# Substitutions in an antibody Fv against a bacterial nuclease-domain protein

The target is a bacterial Phage-Barnase-EndoU-ColicinE5/D-RelE like nuclease 2 domain-containing protein.

Target sequence: MDTVISVDGVPIRLTEERWFHIVENLDDMAGHYDDVLETVADPDLVLPGYRGSLIAVRNYGRKRYLFAIYRQVSCDDGFVITAYFDSKINRKRAIWKKT

Starting Fv, with VH and VL each numbered sequentially: VH: QVQLQESGPGLVKPSETLSLTCTVSGGSISNSNYYWGWIRQPPGKGLEWIGSINYRGLTDYNPSLKSRVTISVDTSKNQFSLKMNSMTAADTAVYYCARSPEYTESSSSAGGGGAFDYWGQGTLVTVSS VL: QSALTQPPSVSGAPGQRVAISCTGSSAQIGKGTEVHWYQQLPRTAPKLLIYGNSNRPSGVPDRFSGSQSGTSASLVITGLQPEDEADYFCQSFDIILQAGVFGTGTKVTVL

Backbone model:
Amino acid sequence: MDTVISVDGVPIRLTEERWFHIVENLDDMAGHYDDVLETVADPDLVLPGYRGSLIAVRNYGRKRYLFAIYRQVSCDDGFVITAYFDSKINRKRAIWKKT
Amino acid sequence: QVQLQESGPGLVKPSETLSLTCTVSGGSISNSNYYWGWIRQPPGKGLEWIGSINYRGLTDYNPSLKSRVTISVDTSKNQFSLKMNSMTAADTAVYYCARSPEYTESSSSAGGGGAFDYWGQGTLVTVSS
Amino acid sequence: QSALTQPPSVSGAPGQRVAISCTGSSAQIGKGTEVHWYQQLPRTAPKLLIYGNSNRPSGVPDRFSGSQSGTSASLVITGLQPEDEADYFCQSFDIILQAGVFGTGTKVTVL
């Protein structure tokens, strides 16, 4: 289990159970464990998600964007829910952008 | 034991606004572990999620309905409400309110996040001229 | 748009096994979303039957089981009883649309 700090300064855990679930269901996520952590820690932008979850988005080239969905439980704790690659992004919805 | 009860008019004219209220008893809507949702079911058809709200007023809406739907909460009355503008015959349905547990971090404790664990009995809303 | 696909009906005799499929896009099933199942008896509200792919709430008999693989989920009823005659709906969350999504529903008939 590894922890990174979100753009809000909150520690976000990527648990072994959550990572195993992601790679079991999404073959193209295997080998990208560190990319998920990097995306949460240093995104290009953050989108609002369902029920106040947050979606960190980072460009990995060739129109492959990594989406890491996480929840901040408190100012001191949060966790990654899931992650996936997609080619489409709605930048208009961003609540945070890297300058 | 938590119970939910829908109330509001059973008949709405086309182009008018539907207003429904869900009263929660046997539990508190101020509980931070839950969201409170609206789901509808046209006669003989499937279920459609409308949206949800928590005690702080944080809302999520079905994108296809978002432009004409407002969900609100009144914690002092232990109630939450649905307002839907510009009703048409296609909006005729049974409308349910329901409780939804918050997501948890552990699959072993799977808290039922995103599911709807308690439902009201439903109220039929007919849109007719 | 994009309801999860279920067969319109399945049937079985008392004591037999029936299975109900639920299929969707990878955004609906597979991208880290779990599948929930509801039983709807005639003229009643849906009742949560299975959550988190395979977990039974208290009071749900162990003859009901759920599973998920790939972009599909399955509800299995073993030892079919007359009271199991109902509509069954799956539900997940579409992670791209950020919206709850229900299946088209399956009527189970007990012969």

Every structure and binding outcome here is predicted, and none is measured.

## VH S to A at position 100

VH S100 hydrogen-bonds to target R51. The alanine mutant scores below the starting design, which remains the current lead. It cannot be placed reliably on the target, plausibly because the lost hydroxyl helped hold R51.

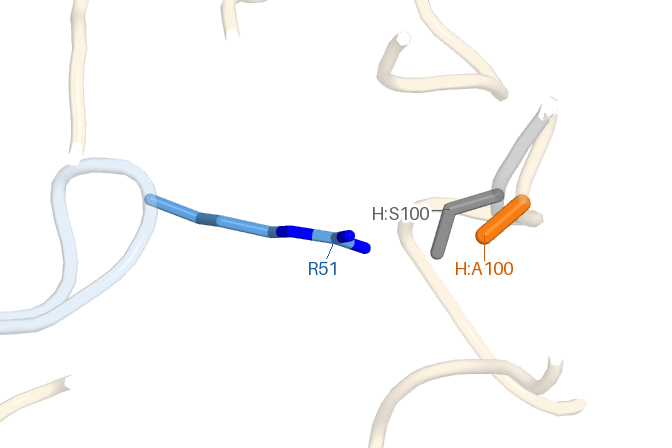
VH S (gray) to A (orange) at position 100, overlaid on the earlier pose beside target R51 (blue). Only one of the repeated predictions is pictured each time, with dashes for its possible hydrogen bonds; a bond that most other predictions lack is treated as absent in the text.

## VL K to L at position 31

VL K31 lies against target L26 and Y84, and its backbone hydrogen-bonds to T82. Leucine is favored by the calculation, making this mutant the current lead. It retains only the L26 contact, suggesting that this hydrophobic spot prefers a nonpolar partner to a charged one.

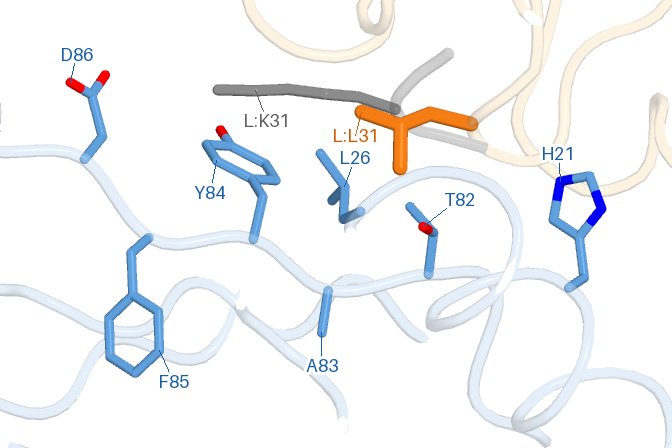
VL K to L at position 31, with target L26, T82 and Y84.

## VH D to N at position 60, S to L at 108, G to N at 112; VL F to Y at 93

VH D60 touches target Y50 and R51 and hydrogen-bonds to the R51 backbone. VL F93 rests on Y50, VH G112 grazes it, and VH S108 has no lasting partner. Together the substitutions give a large predicted loss and are dropped. No dependable complex emerges. Removing an acid beside R51 may contribute, but no substitution is isolated.

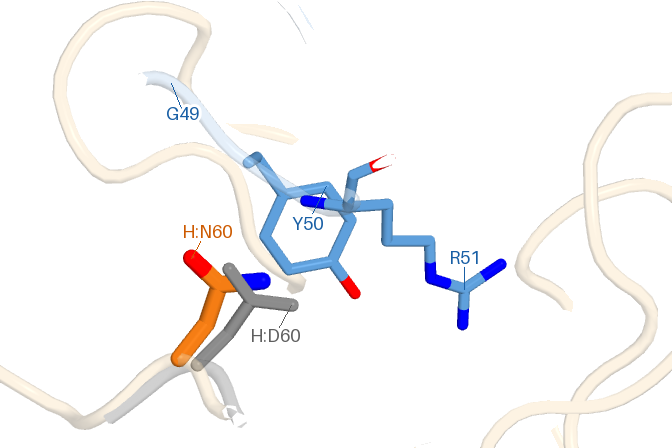
VH D to N at position 60, overlaid on the earlier pose with target G49, Y50 and R51.

## VH S to R at position 52, D to A at 60, E to K at 105; VL F to L at 93

VH S52 brushes target Y50, which VH D60 and VL F93 also contact. VH E105 forms a salt bridge with target R13 and touches F79. This mutant scores far below the current lead and is discarded. Its placement is uncertain. Removing acids and adding bases near target R13 and R51 probably creates a charge mismatch.

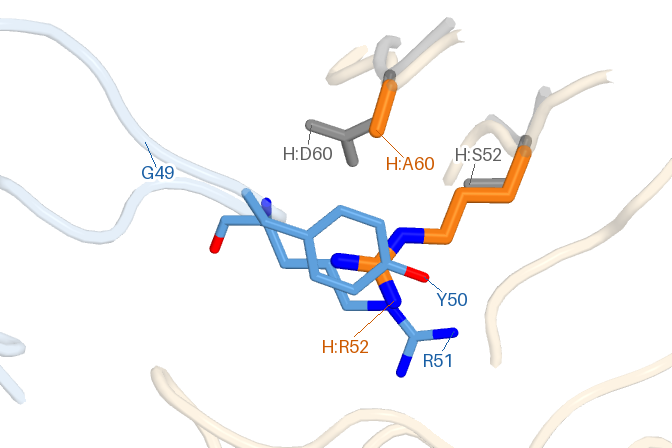
VH D to A at position 60 and S to R at 52, overlaid on the earlier pose with target Y50 and R51.

## VL Q to R at position 98

VL Q98 hydrogen-bonds to the backbone of target Y50 and sits against Y50 and I55. Arginine is disfavored by the calculation, so glutamine stays. The model finds no convincing arrangement, and the longer, charged side chain may fit poorly where the neutral amide sat.

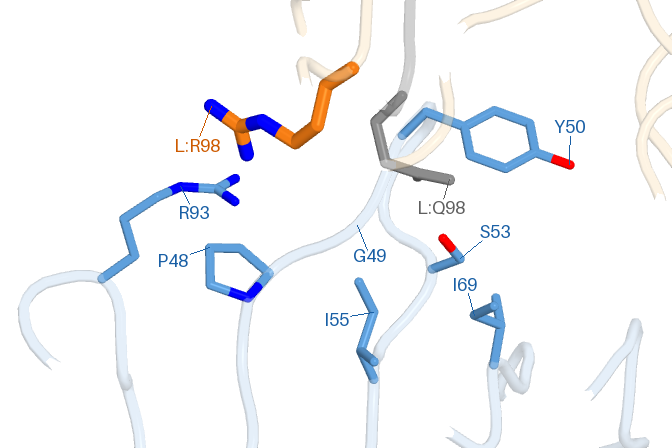
VL Q to R at position 98, with target Y50, I55 and R93.

## VH Y to E at position 103; VL L to P at 31

VH Y103 leans on target R71, and VL L31 on target L26. The double mutant is a better predicted binder and becomes the current lead. VH E103 only skims target R51, while VL P31 nestles against target H21, I22, N25 and L26. Broader packing or an added acid near arginines could explain the gain.

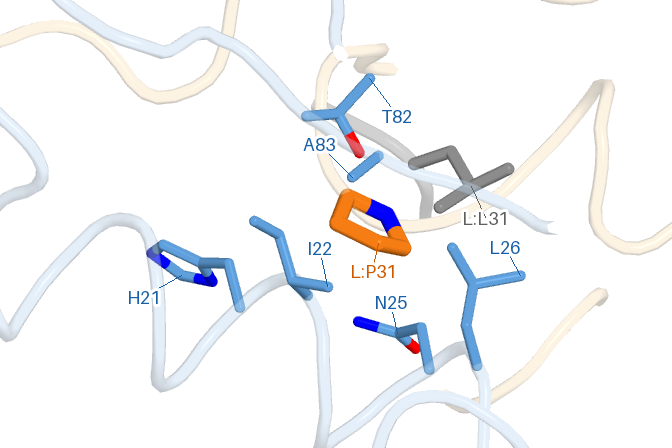
VL L to P at position 31, with target H21, I22, N25 and L26.

## VH S to D at position 52; VL I to L at 95

VH S52 lightly contacts target Y50, and VL I95 rests against target T82. The calculation strongly disfavors the pair, leaving the current lead unchanged. Without a trustworthy pose, a charge beside the Y50 ring and altered branching at VL 95 both remain possible causes.

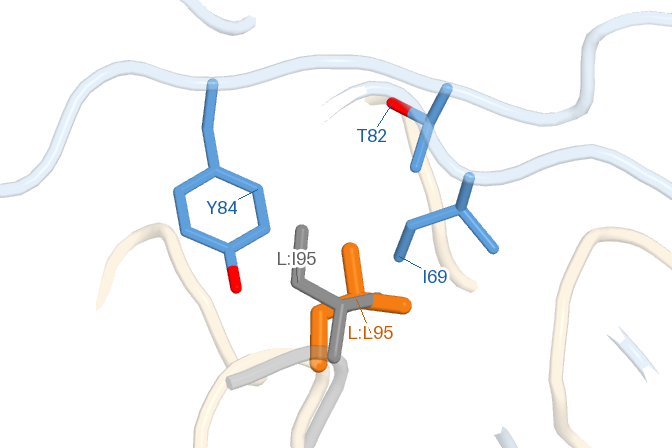
VL I to L at position 95, overlaid on the earlier pose with target I69, T82 and Y84.

## VH D to E at position 60, S to K at 108, G to N at 112, G to S at 113

VH D60 engages target Y50 and R51. VH S108 grazes target R18 and H21, and both glycines brush Y50. A large predicted loss follows, and nothing is kept. The binding mode is unresolved. Preserving the charge at VH 60 does not protect this combination, so side-chain length, glycine flexibility or the added lysine may matter.

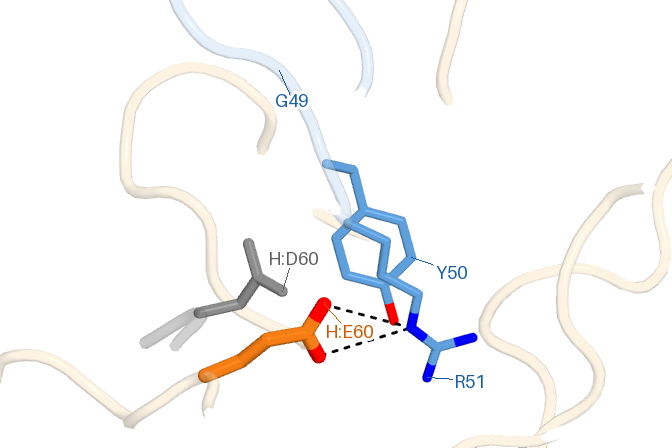
VH D to E at position 60, with target G49, Y50 and R51.

## VH S to N at position 107; VL P to L at 31, I to K at 96, G to M at 100

VH S107 skims target R18, VL P31 contacts target H21, I22, N25 and L26, and VL I96 touches target Y84. VL G100 has no consistent contact. The mutant scores above the current lead and replaces it.

VL M100 now reaches target Y50, VL L31 meets L26 and Y84, and VL K96 stays on Y84, while VH N107 has no stable partner. Extra packing around the two tyrosines may help, though the credit cannot be divided.

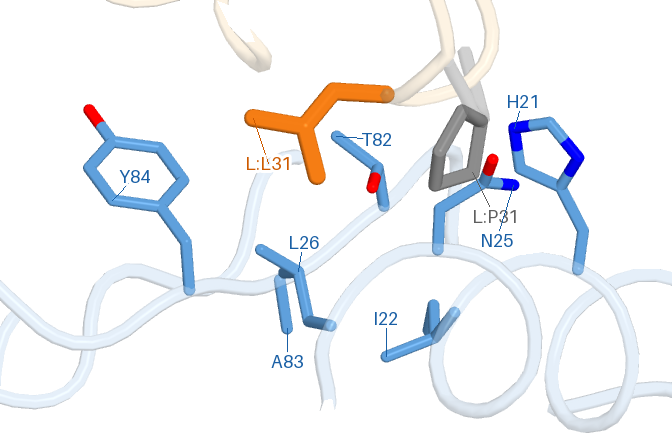
VL P to L at position 31, with target H21, L26 and Y84.

## VH L to H at position 58; VL F to N at 93

VH L58 lies along target R51, and VL F93 against target Y50. This mutant is a poorer predicted binder and is set aside. VH H58 loses the contact, while VL N93 still touches Y50. Either polar replacement may pack less well than its hydrophobic predecessor.

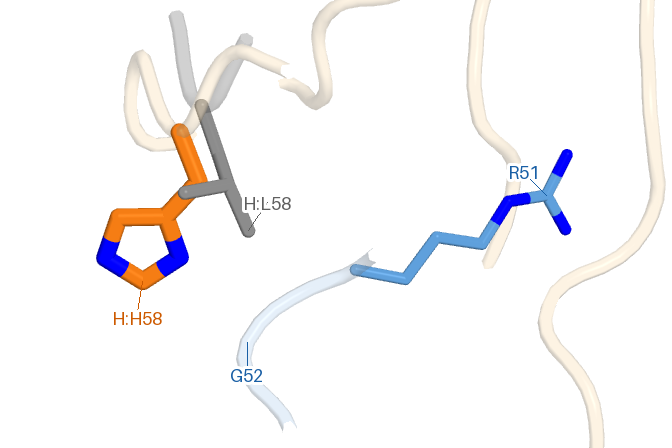
VH L to H at position 58, with target R51 and G52.

## VL L to I at position 31

VL L31 touches target L26 and Y84. Isoleucine scores about level with it, and leucine is retained. VL I31 contacts only L26, which suggests that nonpolar character matters more here than exact shape.

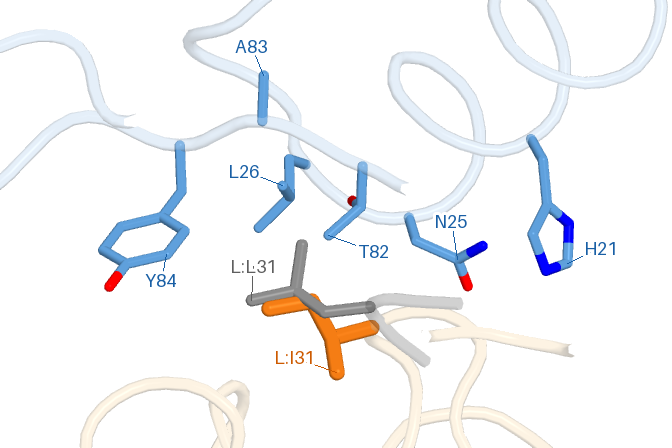
VL L to I at position 31, with target L26 and Y84.

## VH Y to T at position 35

VH Y35, in CDR-H1, sits against target R51. Threonine brings a predicted gain and is carried forward. It still touches R51, which gains a salt bridge with VH E102 and loses its hydrogen bond to VH S100. VL M100 also leaves target Y50. The smaller side chain may give the arginine room to reach the acid.

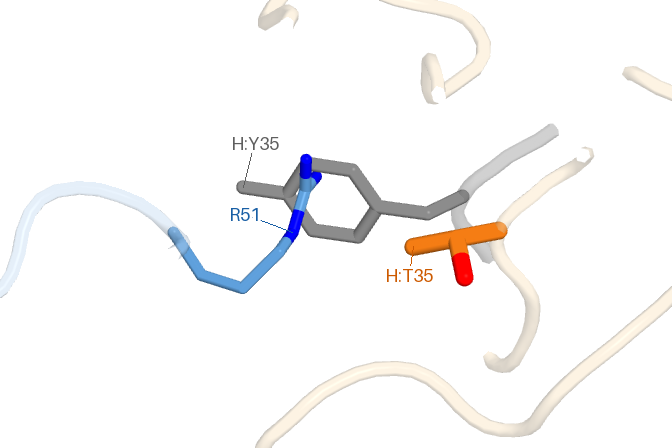
VH Y to T at position 35, with target R51.

## VL Q to R at position 98, in the updated background

VL Q98 now contacts target G49, Y50 and I55, still bonding to the Y50 backbone. The arginine mutant scores far below the current lead and is dropped. Again no reliable pose is found, supporting the inference that this site suits a neutral amide.

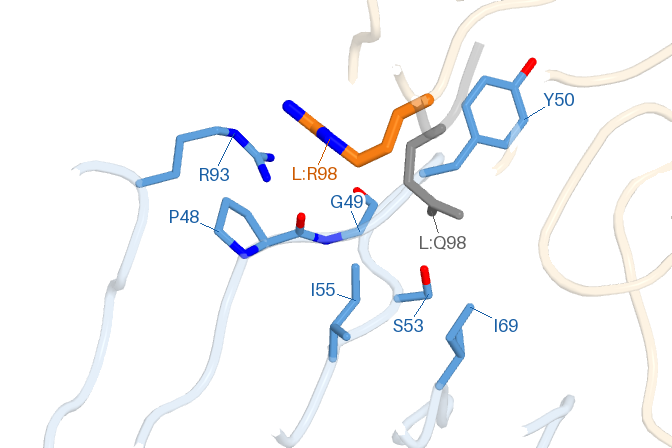
VL Q to R at position 98, with target G49, Y50 and I55.

## VH G to N at position 114

VH G114, in CDR-H3, makes no persistent target contact. The calculation favors asparagine, which joins the current lead. It has no steady partner either. Elsewhere, VH N54 meets target R51 and the VH G111 backbone bonds to target R71, while VH E103 leaves R71 and VL I95 leaves target I69 and T82. Direct contacts do not explain the gain, though a change in loop shape might.

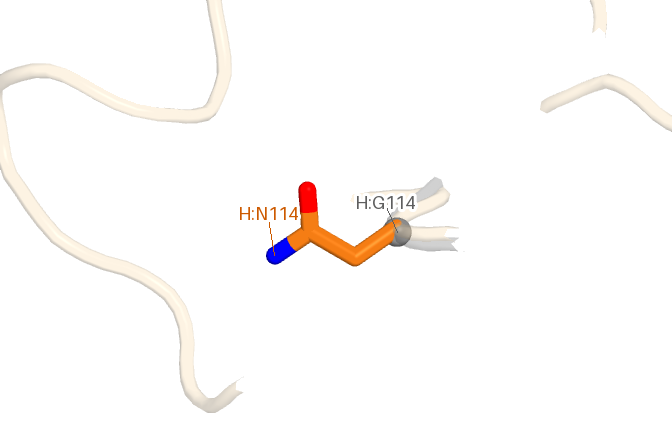
VH G to N at position 114, with no target residue near enough to draw.

## VH L to I at position 58; VL G to E at 32

VH L58 holds target R51 through packing and a backbone hydrogen bond, while VL G32 just brushes target H21 and N25. The result is a predicted loss, and the current lead stands.

VL E32 touches target H21 and I22 and hydrogen-bonds to T82 and the I22 backbone. VH I58 keeps its hydrogen bond, but neither it nor VH N54 packs against R51, and VH S108 and S109 lose backbone bonds to target R18 and H21. These losses may outweigh the new contacts.

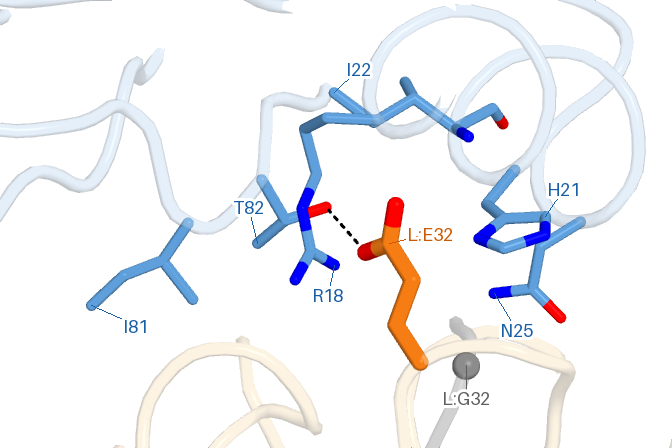
VL G to E at position 32, with target H21, I22 and T82.

## The resulting design

The best design is the mutant that introduces VH N114, a far better predicted binder than the start. It carries VH T35, E103, N107 and N114, and VL L31, K96 and M100.

Final sequence: VH: QVQLQESGPGLVKPSETLSLTCTVSGGSISNSNYTWGWIRQPPGKGLEWIGSINYRGLTDYNPSLKSRVTISVDTSKNQFSLKMNSMTAADTAVYYCARSPEETESNSSAGGGNAFDYWGQGTLVTVSS VL: QSALTQPPSVSGAPGQRVAISCTGSSAQIGLGTEVHWYQQLPRTAPKLLIYGNSNRPSGVPDRFSGSQSGTSASLVITGLQPEDEADYFCQSFDIKLQAMVFGTGTKVTVL

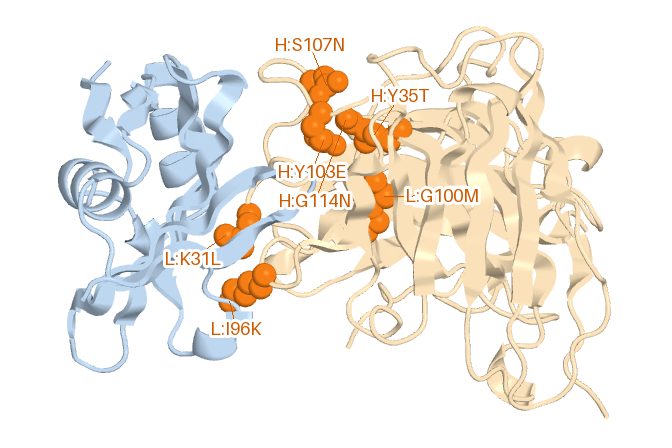
The final complex, with the target pale blue, the binder pale orange and side chains that differ from the start as orange spheres.

## What this target wants from a binder

The predictions favor surrounding target Y50 and R51. Y50 takes aromatic neighbors, VH W49 and VL F93, and a backbone hydrogen bond from VL Q98. R51 takes the acids VH D60 and E102 and packing from VH L58, with threonine preferred over tyrosine at VH 35.

Further out, the models favor a nonpolar residue at VL 31 against target L26, and asparagine over glycine at VH 114. They place VL I95 and K96 on target Y84, and pair VL K96 with target D86 and VH E105 with target R13.

The calculations argue against arginine at VL 98 and, in the starting background, alanine at VH 100. Every mutant altering VH S52, L58 or D60, or VL F93 or I95, is also disfavored, although each carries other substitutions that may share the blame.